A nanobody against ribosomal protein uL22

The target is uL22, a protein of the large ribosomal subunit, from an unclassified member of the Spirochaetota.

Target sequence: MEAKAIGKYFRISAMKLRKVINLIREMSVSDALAILKVMPNKGARIAFKVIHSARANFKDVNREVSADGLVIKSICADEAPVLKRFLPRARGRADMMRKQNAHLTVVVALPAPEEKK

Starting nanobody: EVQLVESGGGLVQAGESLRLSCAASGSTISNRFVGWYRQPPGKQREGVAAILRGGLPVYAESVKGRFAISKANAKNTVYLQMNSLRPEDTAVYYCKVAVGGRQYWGQGTQVTVSS

A model of the two together, with the target as the first chain:
């Protein structure tokens, strides 16, 4: 059982967002949300939002299953497509200093019990 | 295969100090989330202190300034120094480590603080 959330076009570089999500990889969803809520930076607020959405998606599909055991199965930040090309009036200025937006993808799942085949 | 064993609990008087240890086996604790949790009698388990990947310590507000989390990577052990103990700190204390997308818990050690 797993659920996914994607947030697109956040105003942050993918590199900056990765610095935050690397701290919380493999963490339980409940621990991650608690820690991100108290971190004073934009990347933490973004990660909180998308992780919270992934948990809510899990609960919507699996209403009879507790979300308390959810862990972050994967969390990835990607550079967004060139939005500046879609808005050409911003092109050609100091654009190299203004990085793209980022997409954040979160997959949450209940951990499988450790067992042998 | 990952196993955690807590120790160092016991009965102490209010105002005293106690140090808990959590020895890990089956995996290293270097660059991993490790944390201490407690379950007071008749209440839900709650977070106390943790070390994030990269070494950043975080604390619950109720213990901030009184408790200190640390680890010794060479001994594969995490510690919780508990100072200025209060009766409300009475609980079973558990350690947890996150390894490979799984959460591993110890069996717990009892801490009792008398007035």
């Amino acid at each position: 059982m797993e659920a996914k959330a994607i947030g697109k076009y956040f105003r942050i570089s993918a590199m900056k967002l990765r610095k935050v999500i690397n701290l919380i990889r493999e963490m339980s969803v409940s621990d991650a949300l608690a820690i991100l809520k108290v971190m004073p930076n934009k990347g933490a607020r973004i990660a909180f939002k998308v992780i919270h959405s992934a948990r809510a998606n899990f609960k919507d599909v699996n209403r009879e299953v507790s979300a308390d055991g959810l862990v972050i199965k994967s969390i990835c930040a990607d550079e967004a497509p060139v939005l500046k090309r879609f808005l050409p009036r911003a092109r050609g200025r100091a654009d190299m200093m203004r990085k793209q937006n980022a997409h954040l993808t979160v997959v949450v799942a209940l951990p499988a019990p450790e067992e042998k085949k | 295969e990952v196993q955690l064993v807590e120790s160092g609990g016991g009965l102490v008087q209010a105002g005293e100090s106690l140090r808990l240890s959590c020895a890990a086996s089956g995996s290293t604790i270097s660059n991993r989330f490790v944390g201490w949790y407690r379950q007071p009698p008749g209440k839900q388990r709650e977070g106390v202190a943790a070390i994030l990947r990269g070494g950043l310590p975080v604390y619950a507000e109720s213990v901030k300034g009184r408790f200190a989390i640390s680890k010794a990577n060479a001994k594969n052990t995490v510690y919780l120094q508990m100072n200025s103990l209060r009766p409300e700190d009475t609980a079973v204390y558990y350690c947890k480590v996150a390894v490979g997308g799984r959460q591993y818990w110890g069996q717990g050690t009892q801490v009792t603080v008398s007035s």

Numbering is sequential along each chain, with no antibody scheme applied. The target site includes helical Leu23, Asp31 and Ile35, the loop from Arg25 to Ser28, strand residues Val71 and Lys73, and a loop stretch from Pro111 to Glu114. All structures and binding effects here are computed rather than measured.

The first mutant changes Lys96 to Glu and Gly100 to Met in the binder's CDR3. Lys96 forms a salt bridge with target Asp31, and the Gly100 backbone hydrogen-bonds to target Glu26. Predicted binding trails that of the starting design. No reliable pose emerges; repulsion between Glu96 and target Asp31 is a likely cause, though the methionine may contribute.

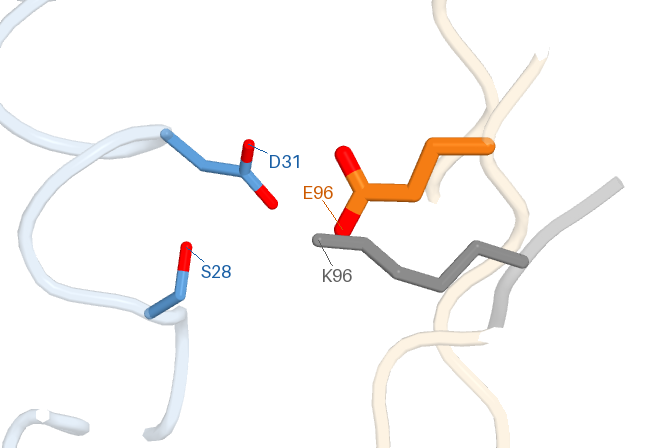
Lys96 to Glu with target Ser28 and Asp31, the old side chain in gray, the new in orange and target residues in blue. Here and below, any dashes link polar atoms that lie close in one sampled model; a bond that most other predictions lack is treated as absent in the text.

The second mutant changes Gly101 to Asp and Tyr104 to Phe, also in CDR3. The glycine grazes target Glu26, Val71 and Pro111, and the tyrosine grazes target Glu114. Introducing the pair lowers predicted affinity. The binder's placement becomes uncertain, and such light contacts do not explain the loss.

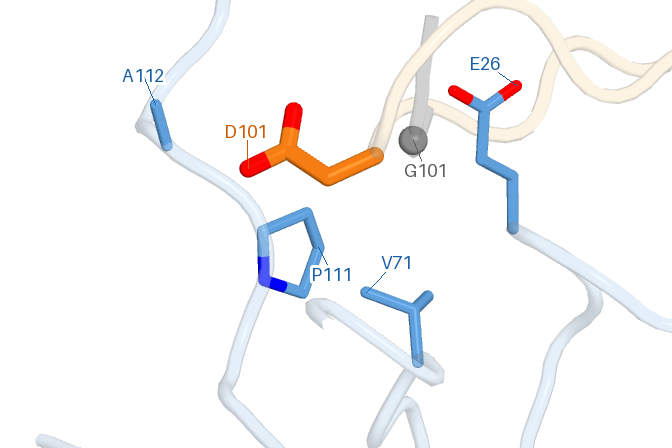
Gly101 to Asp with target Glu26, Val71, Pro111 and Ala112.

Next come Phe33 to Trp in CDR1 and Arg53 to Thr in CDR2. Phe33 rests against target Met27, Asp31 and Ile35, and Arg53 against target Leu23. Bearing both changes, the binder is predicted to bind far less strongly. It finds no clear pose. The indole may be too bulky, or threonine too short to replace arginine.

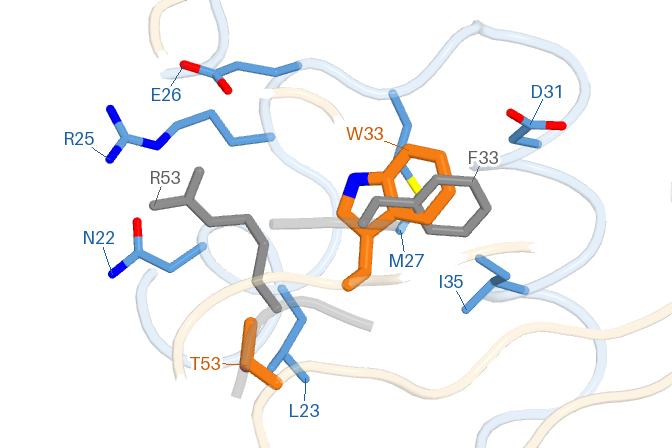
Phe33 to Trp and Arg53 to Thr with target Leu23, Met27, Asp31 and Ile35.

Another mutant changes Arg32 and Phe33 in CDR1, and Ala98 in CDR3, all to Asn. Phe33 covers the patch around target Met27, while the other two brush target Glu26. This would seem to leave modelled affinity far lower. No dependable complex results, and replacing a ring with a small amide plausibly sacrifices hydrophobic burial, although the three effects cannot be separated.

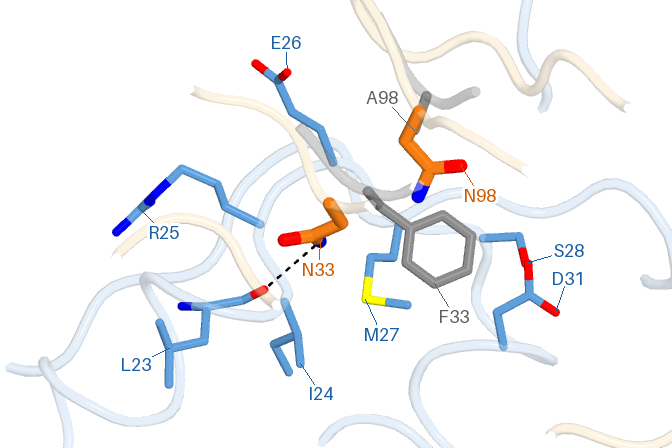
Phe33 to Asn and Ala98 to Asn with target Leu23, Glu26, Met27 and Asp31.

Gly101 to Asp is then made alone, where the glycine skims target Glu26, Val71 and Pro111. Predicted binding resembles that of the starting design, which is retained. Asp101 only grazes target Val71, Pro111 and Ala112. The second mutant's loss therefore probably reflects Tyr104 to Phe, alone or in combination.

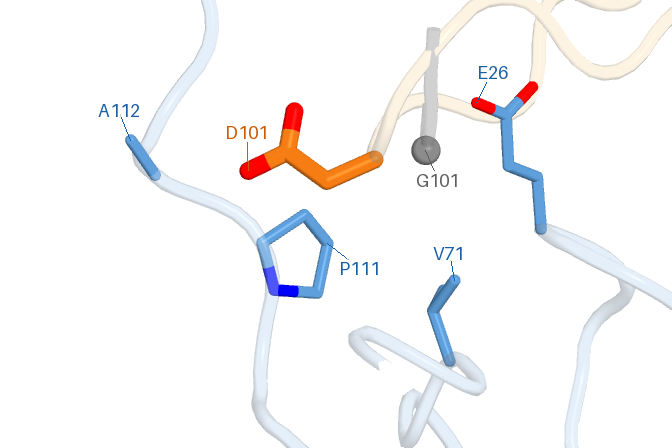
Gly101 to Asp with target Glu26, Val71, Pro111 and Ala112.

The sixth mutant changes Val99 to Ile and Arg102 to Tyr in CDR3. Val99 scarcely reaches target Glu26, and Arg102 lies against target Glu114. Introducing the two raises predicted affinity, making this the best design so far. Ile99 remains marginal, but Tyr102 lies against target Pro111 and Glu114 and hydrogen-bonds to the backbone of target Ala112. Binder Arg32 also gains a salt bridge to target Glu26, and binder Arg53 meets target Arg25. Aromatic rings pair well with proline, which may explain the gain, though neither change is isolated here.

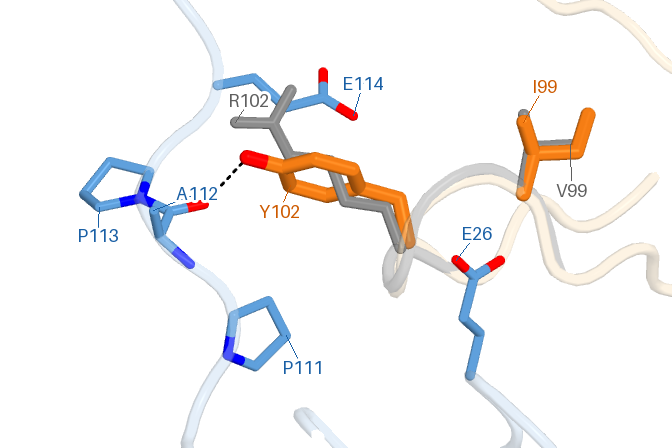
Arg102 to Tyr and Val99 to Ile with target Glu26 and Pro111 through Glu114.

On this new background come Arg53 to Lys, Leu56 to Ile and Tyr102 to Arg. Arg53 contacts target Leu23 and Arg25 and pairs with target Glu26, Leu56 in CDR2 brushes target Leu23, and Tyr102 holds the target's Pro111 loop. With these changes, the binder is expected to bind far less strongly. Its pose is unresolved, perhaps because two separate parts of the interface are disturbed together.

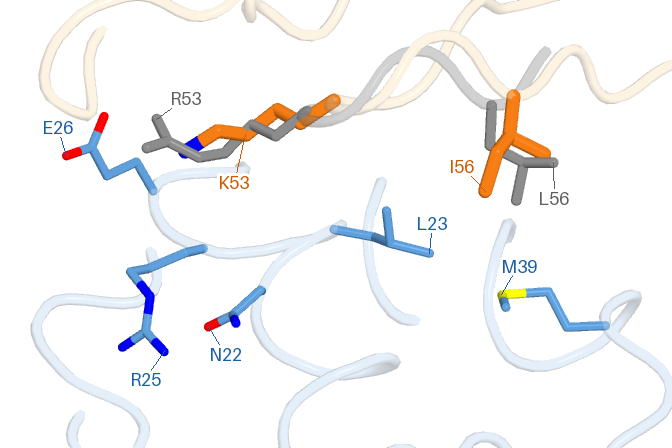
Arg53 to Lys and Leu56 to Ile with target Leu23, Arg25 and Glu26.

Pro57 to Leu alters a CDR2 residue with no lasting target contact. It would seem to leave predicted affinity where it was, and is not kept. Leucine makes no stable contact either, which probably explains the tolerance.

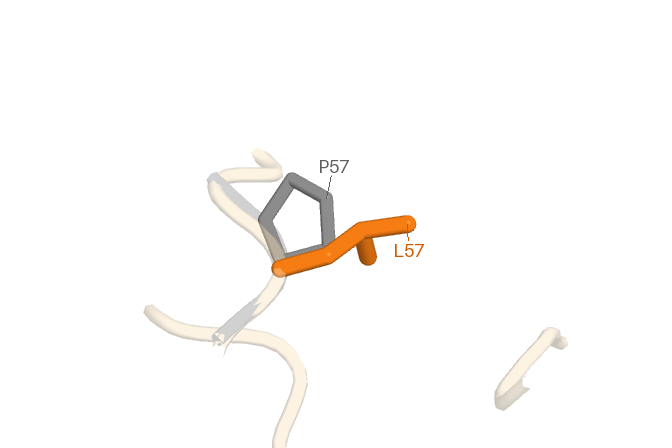
Pro57 to Leu, with no target residue close enough to draw.

The ninth mutant changes Leu52 to Ile and Leu56 to Phe in CDR2. Leu52 sits against target Leu23 and Ile35, and Leu56 lightly touches that same leucine. Predicted binding falls below that of the best design so far. Ile52 keeps target Leu23 but loses Ile35, and Phe56 finds no steady partner. Shape appears to matter here, since both replacements are still hydrophobic.

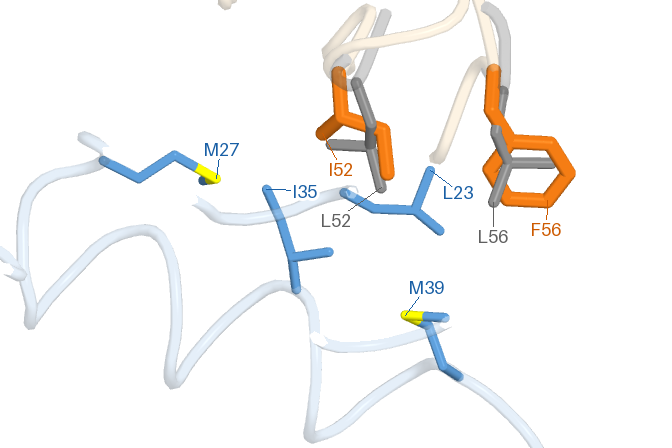
Leu52 to Ile and Leu56 to Phe with target Leu23, Met27, Ile35 and Met39.

Leu56 to Phe is next paired with Gln103 to Leu in CDR3. Leu56 grazes target Leu23, while Gln103 hydrogen-bonds to the backbone of target Glu26 and leans on target Val71. Introducing both sharply lowers computed affinity. No convincing pose remains. A leucine side chain cannot supply glutamine's hydrogen bond, a plausible part of the loss.

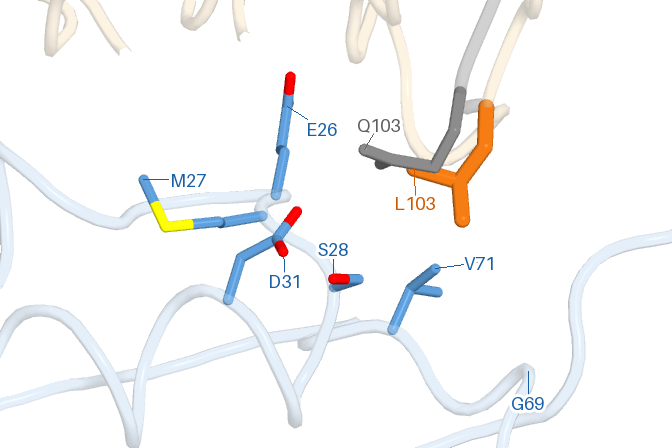
Gln103 to Leu with target Glu26, Ser28 and Val71.

The next mutant changes Val58 to Met in CDR2, along with Tyr104 to Gln. Val58 rests on target Ile35, and Tyr104 just reaches target Glu114. Bearing these changes, the binder is predicted to bind less strongly. Met58 merely brushes target Ile35 and Val38, and Gln104 has no persistent contact, so loosening at either place could be responsible.

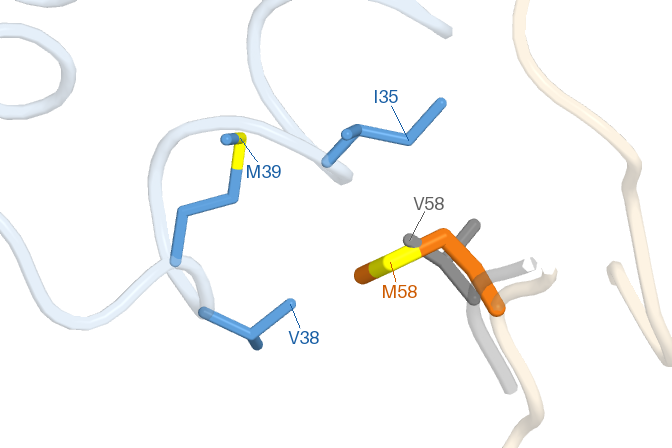
Val58 to Met with target Ile35, Val38 and Met39.

Arg32 to Tyr, Tyr102 to Arg and Gln103 to Ala follow together. Arg32 pairs with the charge of target Glu26, Gln103 bonds to its backbone, and Tyr102 engages the target's Pro111 loop. The combination appears to leave predicted affinity far lower. The binder cannot be placed reliably, possibly because several polar anchors are removed at once.

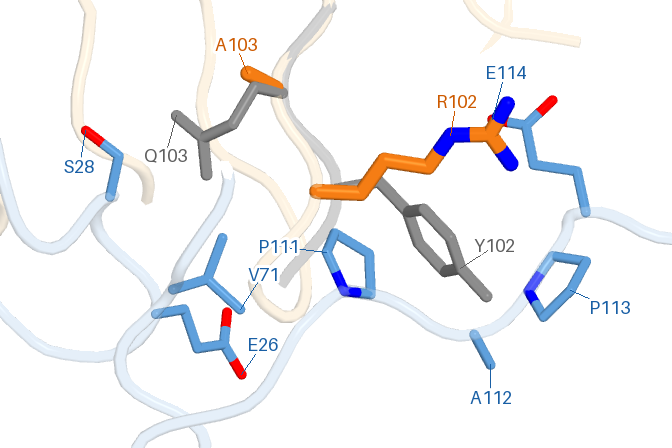
Tyr102 to Arg and Gln103 to Ala, laid onto the earlier design's pose, with target Glu26, Val71, Pro111 and Glu114.

The thirteenth mutant changes Pro57 to Leu, Gly100 to Glu and Gly101 to Leu. Pro57 has no stable contact, the Gly100 backbone bonds to target Glu26, and Gly101 skims target Glu26, Val71 and Pro111. Predicted binding surpasses that of the best design so far, and all three changes are carried forward. Leu57 remains unengaged, Glu100 preserves the backbone bond, and Leu101 settles against target Val71 and Lys73. The likely benefit is burial of the valine and the hydrocarbon stem of the lysine.

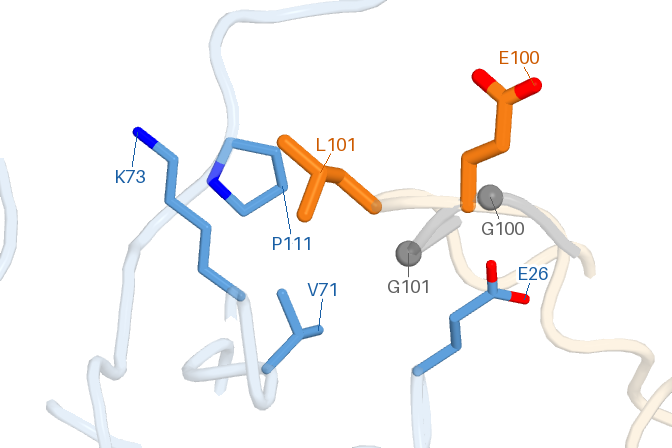
Gly101 to Leu and Gly100 to Glu with target Glu26, Val71, Lys73 and Pro111.

That design then receives Arg32 to Glu and Leu56 to Phe. Arg32 forms its salt bridge with target Glu26, and Leu56 now rests on target Leu23. Introducing these changes greatly lowers predicted affinity. Phe56 keeps the leucine contact, but Glu32 puts a negative charge near target Glu26. Repulsion is the likeliest cause, although every mutant containing Phe56 has fared worse.

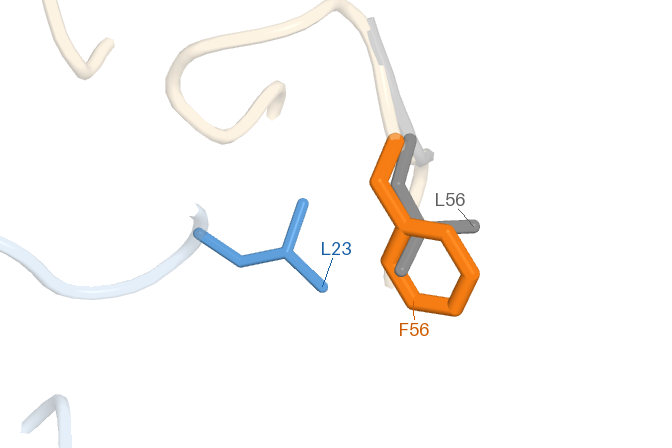
Leu56 to Phe with target Leu23.

Another mutant changes Ile99 to Arg and Tyr104 to Ser. Ile99 grazes target Glu26, while Tyr104 now lies against target Glu114 and hydrogen-bonds to it. So changed, the binder is expected to bind far less strongly. Arg99 stays peripheral and Ser104 loses contact. Binder Tyr102 also releases target Pro111 and Ala112, although binder Leu101 picks up the alanine. Serine is probably too short to hold this loop as tyrosine does.

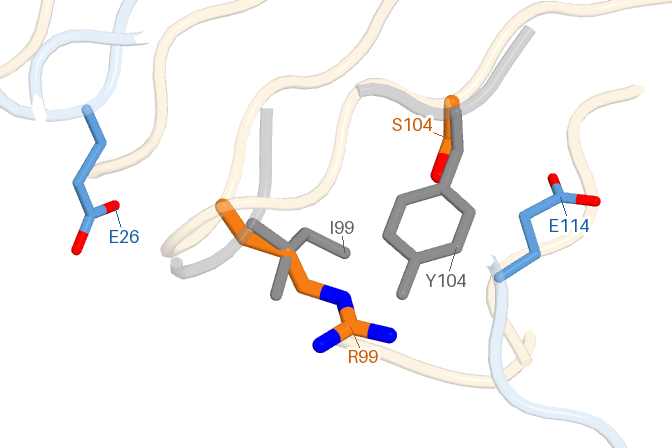
Tyr104 to Ser and Ile99 to Arg with target Glu26 and Glu114.

Next are Ile99 to Val, Glu100 to Asn and Tyr102 to Arg. Ile99 brushes target Glu26, the Glu100 backbone bonds to it, and Tyr102 engages target Pro111, Ala112 and Glu114. These changes would seem to leave computed affinity lower. Arg102 keeps the alanine and glutamate contacts but loses the proline. Target Glu26 loses its bond to binder position 100 and its salt bridges to binder Arg32 and Arg53. Losses in either region could explain the decline.

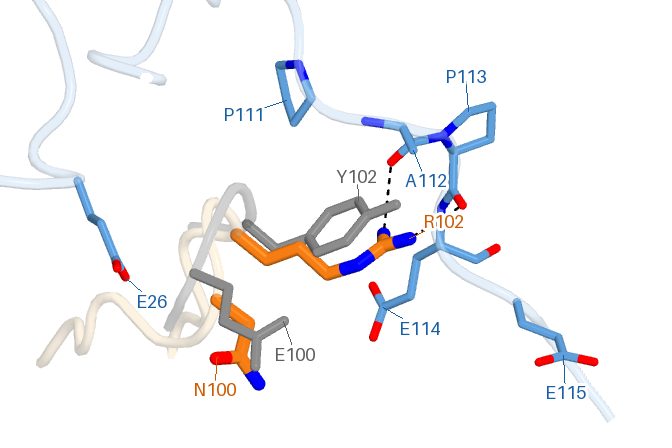
Tyr102 to Arg and Glu100 to Asn with target Glu26, Pro111, Ala112 and Glu114.

Ile99 to Val is then made alone, at the fringe of target Glu26. Predicted binding resembles that of the best design so far, which keeps Ile99. Valine touches the glutamate just as lightly. This suggests that the preceding loss arose at positions 100 or 102, and that Tyr102 drove the sixth mutant's gain.

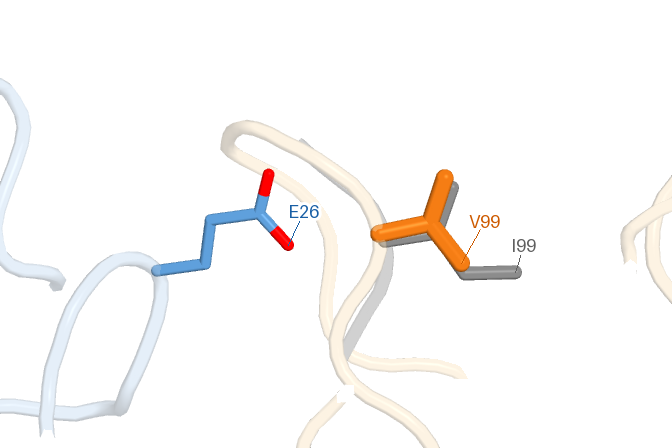
Ile99 to Val with target Glu26.

Glu100 to Gly restores the starting residue at a position whose backbone bonds to target Glu26. Introducing it raises predicted affinity, and it is kept. The bond persists, and binder Leu101 now also rests on target Pro111. Glycine may relieve repulsion or let the loop settle closer. The result also points to Leu101 as the source of the thirteenth mutant's gain.

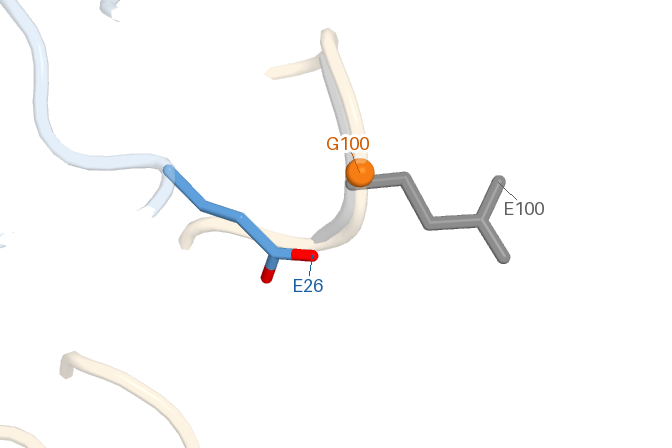
Glu100 to Gly with target Glu26.

This is the best design overall, with a confidently modelled interface and far stronger predicted binding than the start. It carries Pro57 to Leu, Val99 to Ile, Gly101 to Leu and Arg102 to Tyr.

Final sequence: EVQLVESGGGLVQAGESLRLSCAASGSTISNRFVGWYRQPPGKQREGVAAILRGGLLVYAESVKGRFAISKANAKNTVYLQMNSLRPEDTAVYYCKVAIGLYQYWGQGTQVTVSS

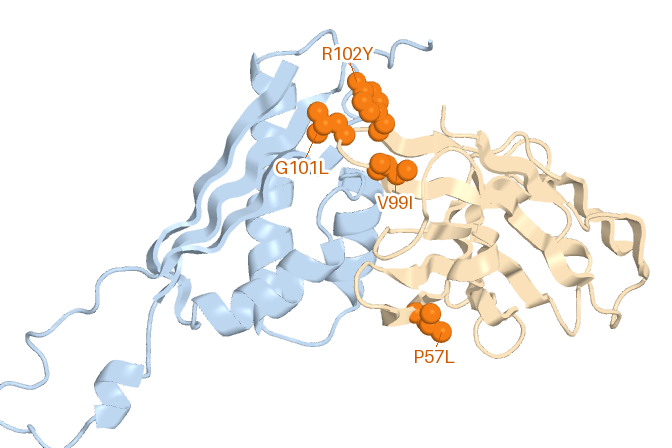
The whole final complex, target in pale blue and binder in pale orange, with side chains that differ from the start as orange spheres.

The predictions favor a binder that complements the target's acidic residues and covers the nonpolar surfaces beside them. Target Glu26 takes salt bridges from binder Arg32 and Arg53 and hydrogen bonds from the Gly100 backbone and Gln103. Target Asp31 pairs with binder Lys96 and framework Tyr37. The binder's hydrophobic Phe33, Leu52, Leu56 and Val58 cover target Leu23, Met27 and Ile35. In CDR3, leucine at 101 suits target Val71, Lys73 and Pro111, while tyrosines at 102 and 104 offer both rings and hydrogen bonds to the target loop around Ala112 and Glu114.

Binder position 57 accepts proline or leucine, and 99 valine or isoleucine. Elsewhere the predictions disfavor acidic side chains at 32, 96 and 100, reshaping of the hydrophobic cluster, and replacement of Tyr102, Gln103 or Tyr104. Apart from Glu100, these cautions rest on combined changes, so each residue's share remains an inference.